# Nanobody variants against FlgN

Target, the bacterial protein FlgN: MENLITVLGGICDEYDNLLELSTKKKPAIISGNLEELSKITDEEQIVASRINHLDNKRREVIQDIANVVNRDVEDLILTNIIQMLEPRPAEQQKLAKVHDKLKAVVHQVRQVNEQNRDLILNALEMIEFDINMFQAMKAAPETANYNKGAYSAGSAIGVSRNGFDAKQ

Starting nanobody (numbered sequentially): QVQLVETGGGLVQAGGSLRLSCATSGFIDPLSLLGWYRQAPGKERELVASILGEVLTQYADSVKGRFTISRDNAKNTISLEMNSLKPDDTAVYYCNIKLLFEGGPKNWGQGTQVTVSS

In silico complex, binder last:
Amino acid sequence: MENLITVLGGICDEYDNLLELSTKKKPAIISGNLEELSKITDEEQIVASRINHLDNKRREVIQDIANVVNRDVEDLILTNIIQMLEPRPAEQQKLAKVHDKLKAVVHQVRQVNEQNRDLILNALEMIEFDINMFQAMKAAPETANYNKGAYSAGSAIGVSRNGFDAKQ
Amino acid sequence: QVQLVETGGGLVQAGGSLRLSCATSGFIDPLSLLGWYRQAPGKERELVASILGEVLTQYADSVKGRFTISRDNAKNTISLEMNSLKPDDTAVYYCNIKLLFEGGPKNWGQGTQVTVSS
Repeated sequence: MENLITVLGGICDEYDNLLELSTKKKPAIISGNLEELSKITDEEQIVASRINHLDNKRREVIQDIANVVNRDVEDLILTNIIQMLEPRPAEQQKLAKVHDKLKAVVHQVRQVNEQNRDLILNALEMIEFDINMFQAMKAAPETANYNKGAYSAGSAIGVSRNGFDAKQ
Repeated sequence: QVQLVETGGGLVQAGGSLRLSCATSGFIDPLSLLGWYRQAPGKERELVASILGEVLTQYADSVKGRFTISRDNAKNTISLEMNSLKPDDTAVYYCNIKLLFEGGPKNWGQGTQVTVSS
């Protein structure tokens, strides 16, 4: 039982690390810093590998518990194990706390990842819009109302995009 | 698990051009971060060019204006067009695919050698 609480605590800690890394993606996405995104993704891969290793260890511990209590491991979900600890309230409370923490941090990681996915999609759409607007400005005459060198702020937006200067 | 195969390397004189290609064995998530890396003898592997989607690119300062990364989703390929090659570009070049959101497996191919002679 102590082994299960320890393994789940380790999983929570690694999900906390994953949450921190996923949160750092937001400014990298906004700035279009693909090198920083690559670095964060490398760190996430290491954390994900450690989570997978701990999850394998969690399965081994649950199998050991199933053998001791003479139950099928498929019937031994975490909520059932918590219920079985009713005679040991200190251990029961520790396991319930780490279980609740794990559920919360997994949910937070999913929410941040969804936000980051939406940010990337929006950033890509904005870049495509700017490219199309710049190309439309080049194709259409801008001579009305601008003959004396007047410059619209709109035309400056597309010129600074990386996709515009690919052959320099 | 996506397999990666780099091709297009070789020996070229300074000022020459090469086009590297990376064939992938399966579907590439449209929101994957795709990149070309290089590793010279005795040095760390470094990011040379990256692309997200079809239009968001970033290049190392040493290759800006000379190298162009692109992707072809219909062919599941990633390309690196290298112009105005310098002896300092001599390295083994690797392509890589990174999943931004689910921590998918990090895959490396065997790479392709680029040698630029003066």

All structures and outcomes were computed rather than measured, with each effect judged by comparing predicted interfaces.

## V55G and L56F

The starting nanobody served as the first baseline. In its CDR2, V55 lay against target I127 and I131, and L56 against target L34, L124 and I127. With V55G and L56F, modelled binding held about steady, and the baseline stayed.

G55 only grazed target I127, F56 added target A123, and binder F101 lost target N113. Gains and losses may have cancelled.

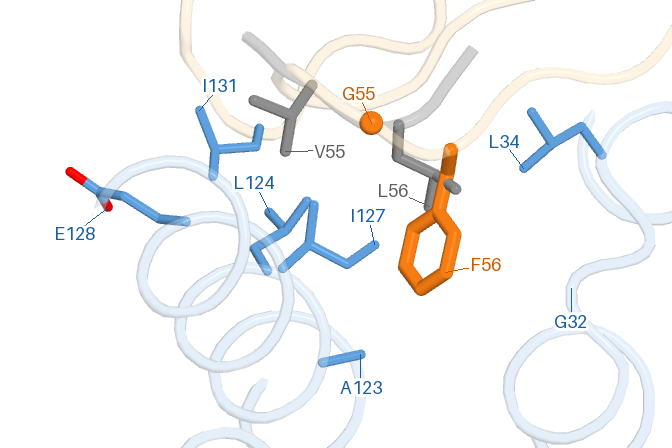
V55G and L56F near target L34, A123, L124, I127 and I131, with old side chains gray, new ones orange and target residues blue. Only one of the repeated predictions is pictured each time, with dashes for its possible hydrogen bonds; some don't hold up in repeat predictions, and the text doesn't count them.

## K98L and F101A

In CDR3, K98 hydrogen-bonded to target S38, touched T41 and formed a salt bridge with D42. Binder F101 covered target N113, N116, R117 and I120. With K98L and F101A included, the binder was predicted to underperform the baseline.

No reliable pose emerged. Losing the charge pair, the aromatic surface or both could have been responsible.

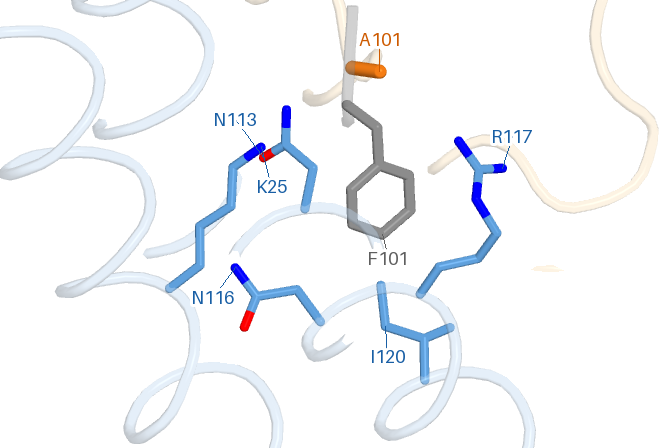
F101A overlaid on the earlier pose, near target N113, N116, R117 and I120.

## L56R and Q58N

In CDR2, L56 met hydrophobic target side chains, while Q58 hydrogen-bonded to the backbone of target L34 and E35. L56R with Q58N produced looser predicted binding than the baseline.

The pose was uncertain. Arginine may have suited the nonpolar patch poorly, or asparagine may have fallen short of the backbone.

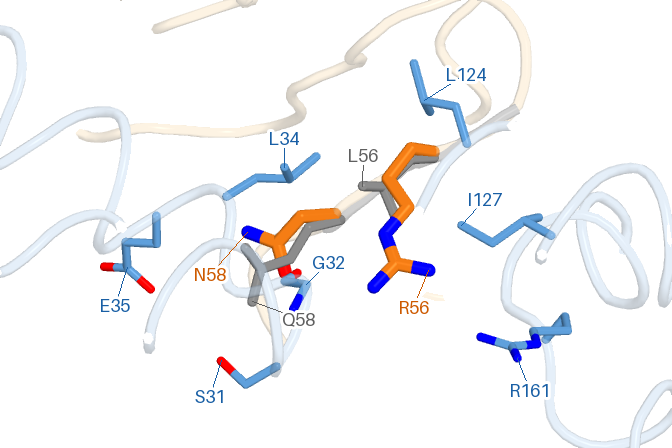
L56R and Q58N overlaid on the earlier pose, near target L34, E35, L124 and I127.

## V55N

Binder V55 touched I127 and I131 on a target helix. With V55N, predicted association was favored over the baseline, and this variant became the new baseline.

N55 retained only target I131, so the contacts did not explain the gain.

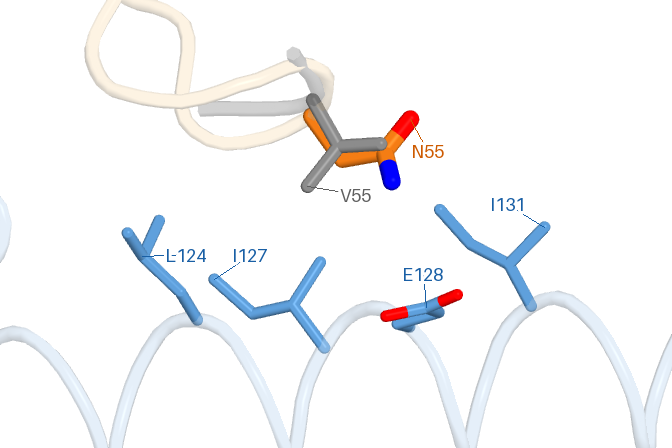
V55N near target I127, E128 and I131.

## L52Y and T57S

In CDR2, L52 sat against target L34 and I120, while T57 hardly reached L34. The L52Y and T57S variant was predicted to be far less able to bind than the baseline.

It could not be placed reliably. Tyrosine may have crowded the site, although this pair did not separate the two effects.

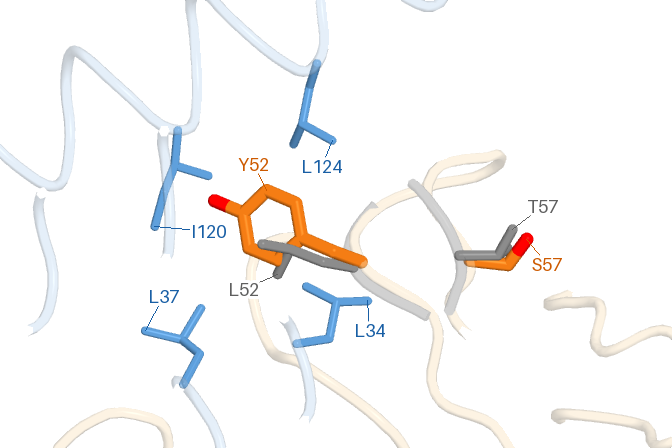
L52Y and T57S overlaid on the earlier pose, near target L34, L37 and I120.

## F101W

F101W enlarged the CDR3 ring lying along target N113, N116, R117 and I120. Predicted affinity declined from the baseline.

W101 kept only target R117, and binder K106 lost contact with target D42. The larger indole probably fitted this stretch of helix less closely.

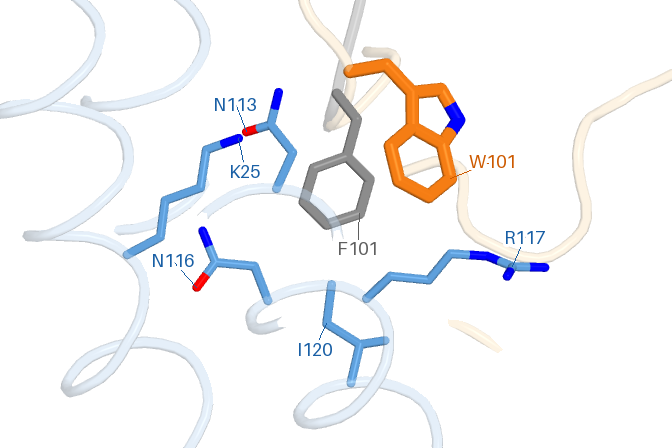
F101W near target N113, N116, R117 and I120.

## L52F

Binder L52, which contacted target L34 and I120, was replaced alone. With L52F, modelled binding dropped far below the baseline.

There was no dependable pose. Together with the tyrosine variant, this suggested too little room for a rigid aromatic ring.

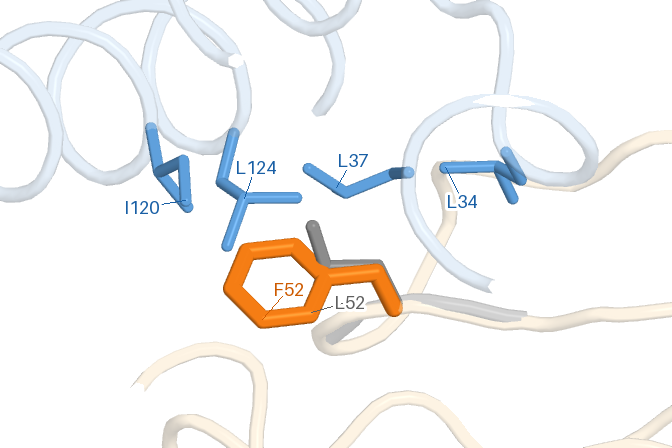
L52F overlaid on the earlier pose, near target L34, L37 and I120.

## L52M

L52M put a flexible chain in place of the leucine touching target L34 and I120. With it included, the binder was expected to underperform the baseline.

M52 kept both contacts and added target L124. Leucine's compact, branched shape apparently mattered more than extra reach.

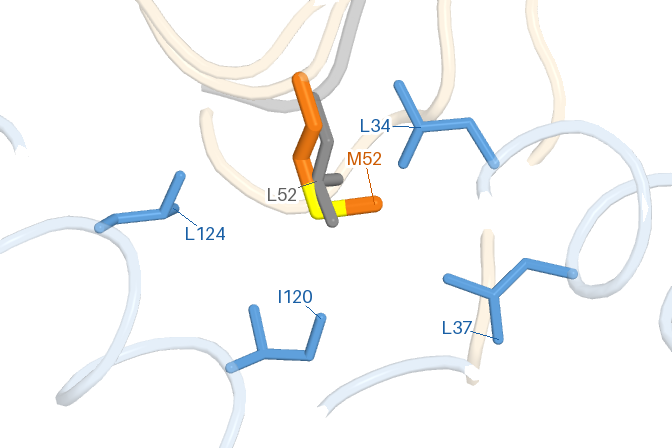
L52M near target L34, I120 and L124.

## L56V and L100W

Binder L56 touched target L34 and I127, and the backbone of L100 in CDR3 hydrogen-bonded to target K25. L56V with L100W produced far looser computed binding than the baseline.

No trustworthy pose resulted. Valine may have been too short, or tryptophan too bulky.

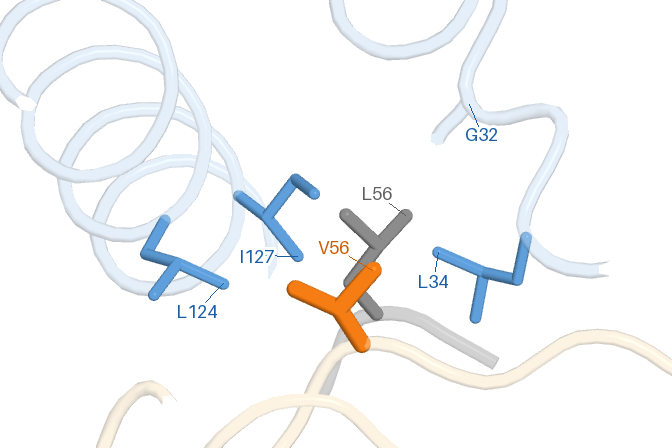
L56V overlaid on the earlier pose, near target L34, L124 and I127.

## Q58E

Binder Q58 rested on target N33 and L34 and hydrogen-bonded to the backbone of L34 and E35. With Q58E, modelled association was disfavored relative to the baseline.

E58 preserved the hydrogen bonds but lost target N33, and binder L52 lost target I120. A negative charge beside target E35 may have been costly.

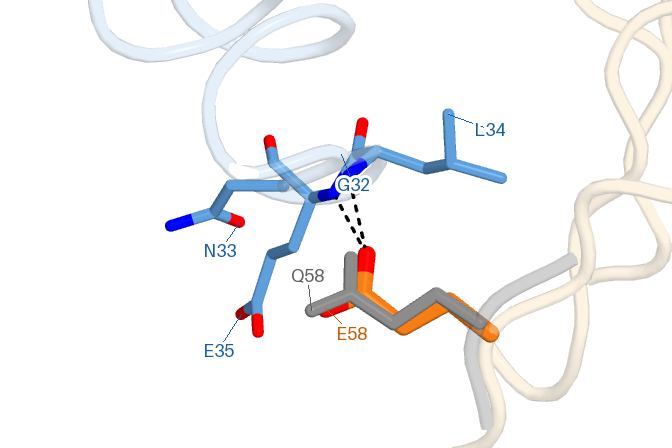
Q58E near target N33, L34 and E35.

## Q58N and G104T

Binder Q58 bonded to the target backbone at L34 and E35, and the backbone of G104 in CDR3 bonded to target Q45. Q58N with G104T was predicted to leave the binder less able to bind.

T104 kept its hydrogen bond, whereas N58 merely touched target L34. Binder L33, Y37 and L47 lost target L37, S38 and E35, respectively. The shorter amide was a plausible cause, though it was not tested alone.

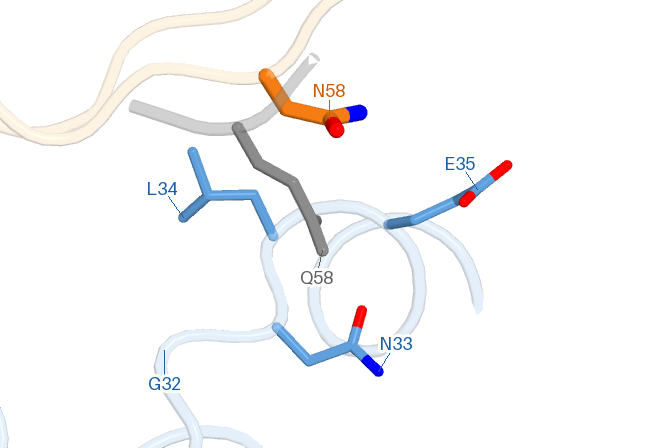
Q58N near target N33, L34 and E35.

## Q58L

Q58L removed the binder amide that bonded to target L34 and E35. Computed affinity fell below the baseline.

L58 touched both without hydrogen bonding. Binder L52 gained target L124, but binder L33, Y37 and L47 lost the same contacts as in the preceding variant. Glutamine's hydrogen bonds probably helped position this whole face.

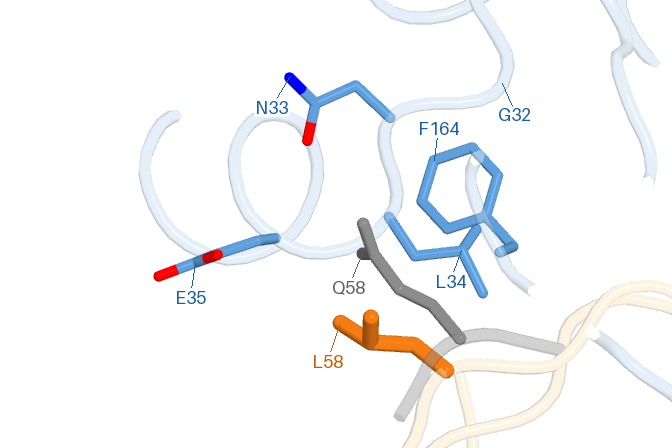
Q58L near target N33, L34 and E35.

## S50Y and K98Y

S50 in CDR2 touched target L34, while binder K98 engaged target S38, T41 and D42. With S50Y and K98Y, modelled binding dropped sharply.

Y50 contacted target L34 and E35 and hydrogen-bonded to S38. Y98 touched target S38 and T41, with a hydrogen bond to D42 replacing the salt bridge. The pose shifted, and binder L33, Y37 and L52 lost target L37, S38 and I120, respectively. The added bulk likely made new contacts at the expense of existing ones.

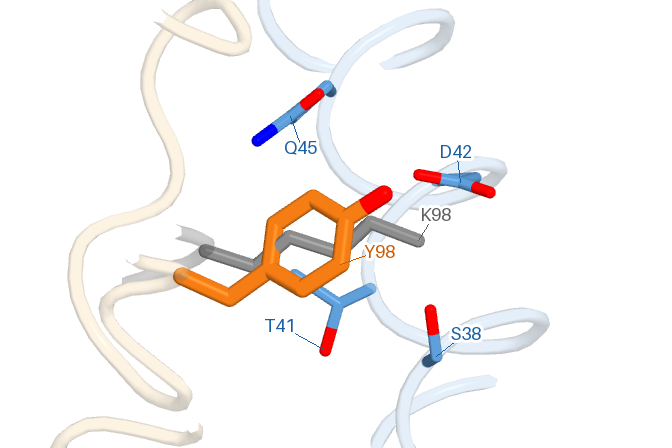
K98Y near target S38, T41 and D42.

## S50P and K106S

Binder S50 lay against target L34, and K106 in CDR3 against target D42. With S50P and K106S included, the binder was predicted to outbind the baseline, and both were carried forward.

P50 still met target L34, while S106 only brushed target Q45. Proline might have offered L34 a compact nonpolar partner, but neither replacement could be credited individually.

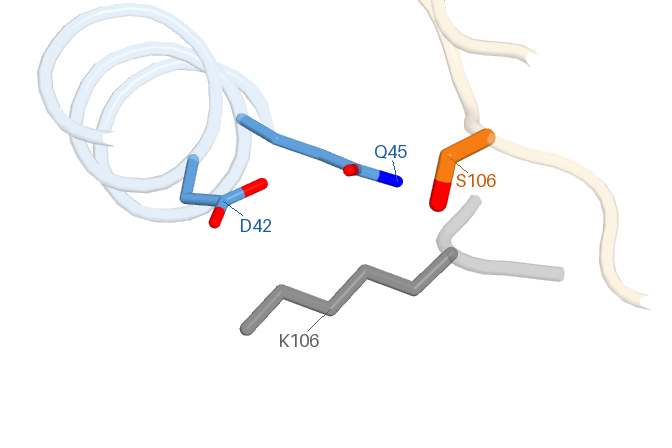
K106S near target D42 and Q45.

## G53E and L100F

G53 in CDR2 scarcely contacted target L124. Binder L100 bonded to target K25 and now also touched L37. G53E with L100F produced far looser predicted binding than the baseline.

The pose was unresolved. A charge near target L124 or an oversized ring near L37 could have disrupted the fit.

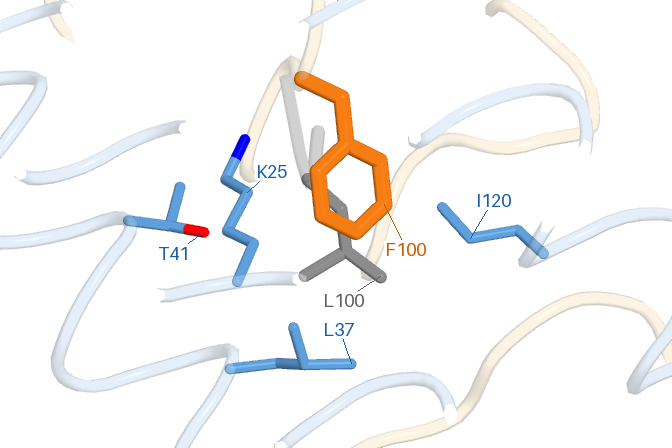
L100F overlaid on the earlier pose, near target K25, L37 and T41.

## G103F

G103 in CDR3 made only glancing contact with target Q45 and A48. With G103F, predicted association was on par with the baseline, which was retained.

F103 reached target L18 and E44, and the backbone of binder F101 gained a hydrogen bond to target N113. Binder K98 lost its bond to target S38, perhaps offsetting those gains.

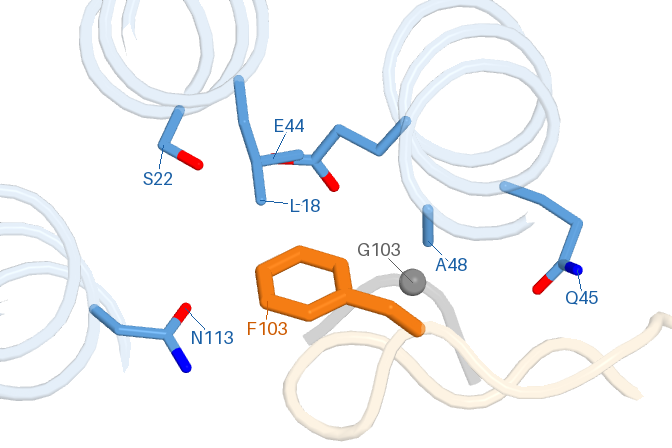
G103F near target L18, E44, Q45 and A48.

## L100D and E102L

Binder L100 engaged target K25 and L37, and nearby E102 formed a salt bridge with target R117. The L100D and E102L variant was expected to bind less well than the baseline.

Neither new residue held a lasting target contact. Binder D29 paired with target R117 instead, and binder K98 lost its bond to target S38. The new salt bridge apparently could not compensate for the CDR3 losses.

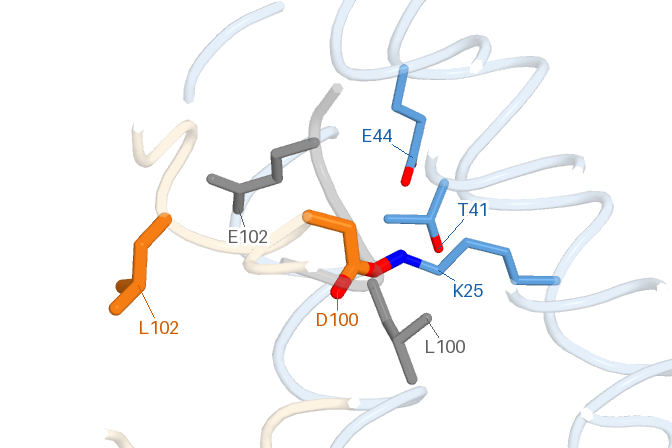
L100D and E102L near target K25, T41 and E44, with the old binder overlaid on the new pose.

## G103F and G104V

Both CDR3 glycines lightly touched target Q45, and G103 also skimmed target A48. With G103F and G104V, predicted affinity improved over the baseline, and both were kept.

F103 contacted target L18, E44, V109 and N113, while V104 only grazed target Q45. Binder L100 gained target T41, binder P105 gained target Q45, and the F101 backbone bonded to target N113. Binder L31 lost target I120, and K98 its bond to target S38. Since G103F alone was neutral, valine may have helped by restricting the loop and seating the ring more fully.

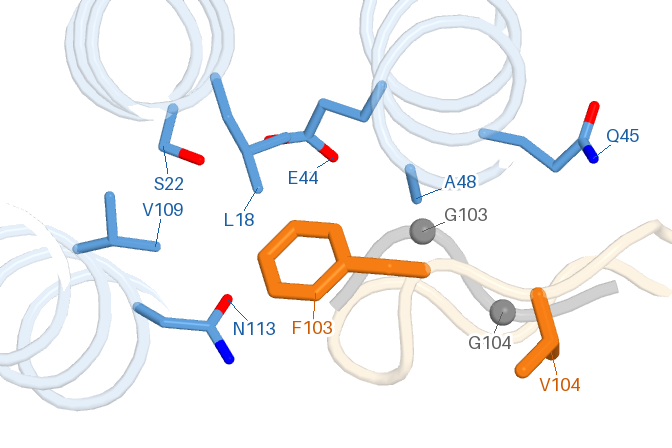
G103F and G104V near target L18, E44, Q45, V109 and N113.

## The final design

The best design carried S50P, V55N, G103F, G104V and K106S. It had a confidently modelled interface and far better predicted binding than the start.

Final sequence: QVQLVETGGGLVQAGGSLRLSCATSGFIDPLSLLGWYRQAPGKERELVAPILGENLTQYADSVKGRFTISRDNAKNTISLEMNSLKPDDTAVYYCNIKLLFEFVPSNWGQGTQVTVSS

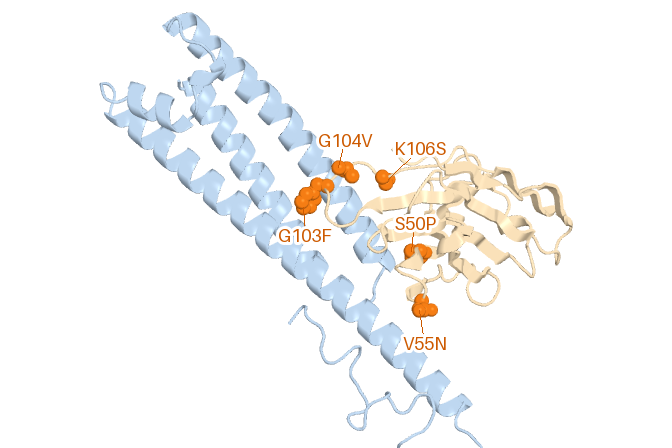
The final complex, with the target pale blue, the binder pale orange and side chains that differ from the start as orange spheres.

## What FlgN wanted from a binder

Around target L34, the predictions favored modestly sized nonpolar side chains: binder L33, L52, L56 and P50, the last introduced together with S106. They preferred glutamine at binder 58, neutral and long enough to bond to the target backbone, and asparagine over valine at 55.

In CDR3, they favored designs with K98 paired to target D42, L100 beside target K25 and L37, and F101 along target N113 to I120. Binder F103, accompanied by V104, extended the interface toward target L18 and V109.

The predictions argued against aromatics or methionine at binder 52, tryptophan at 101, and glutamate or leucine at 58. Replacing K98 or L100 also looked risky, though both were changed only in pairs.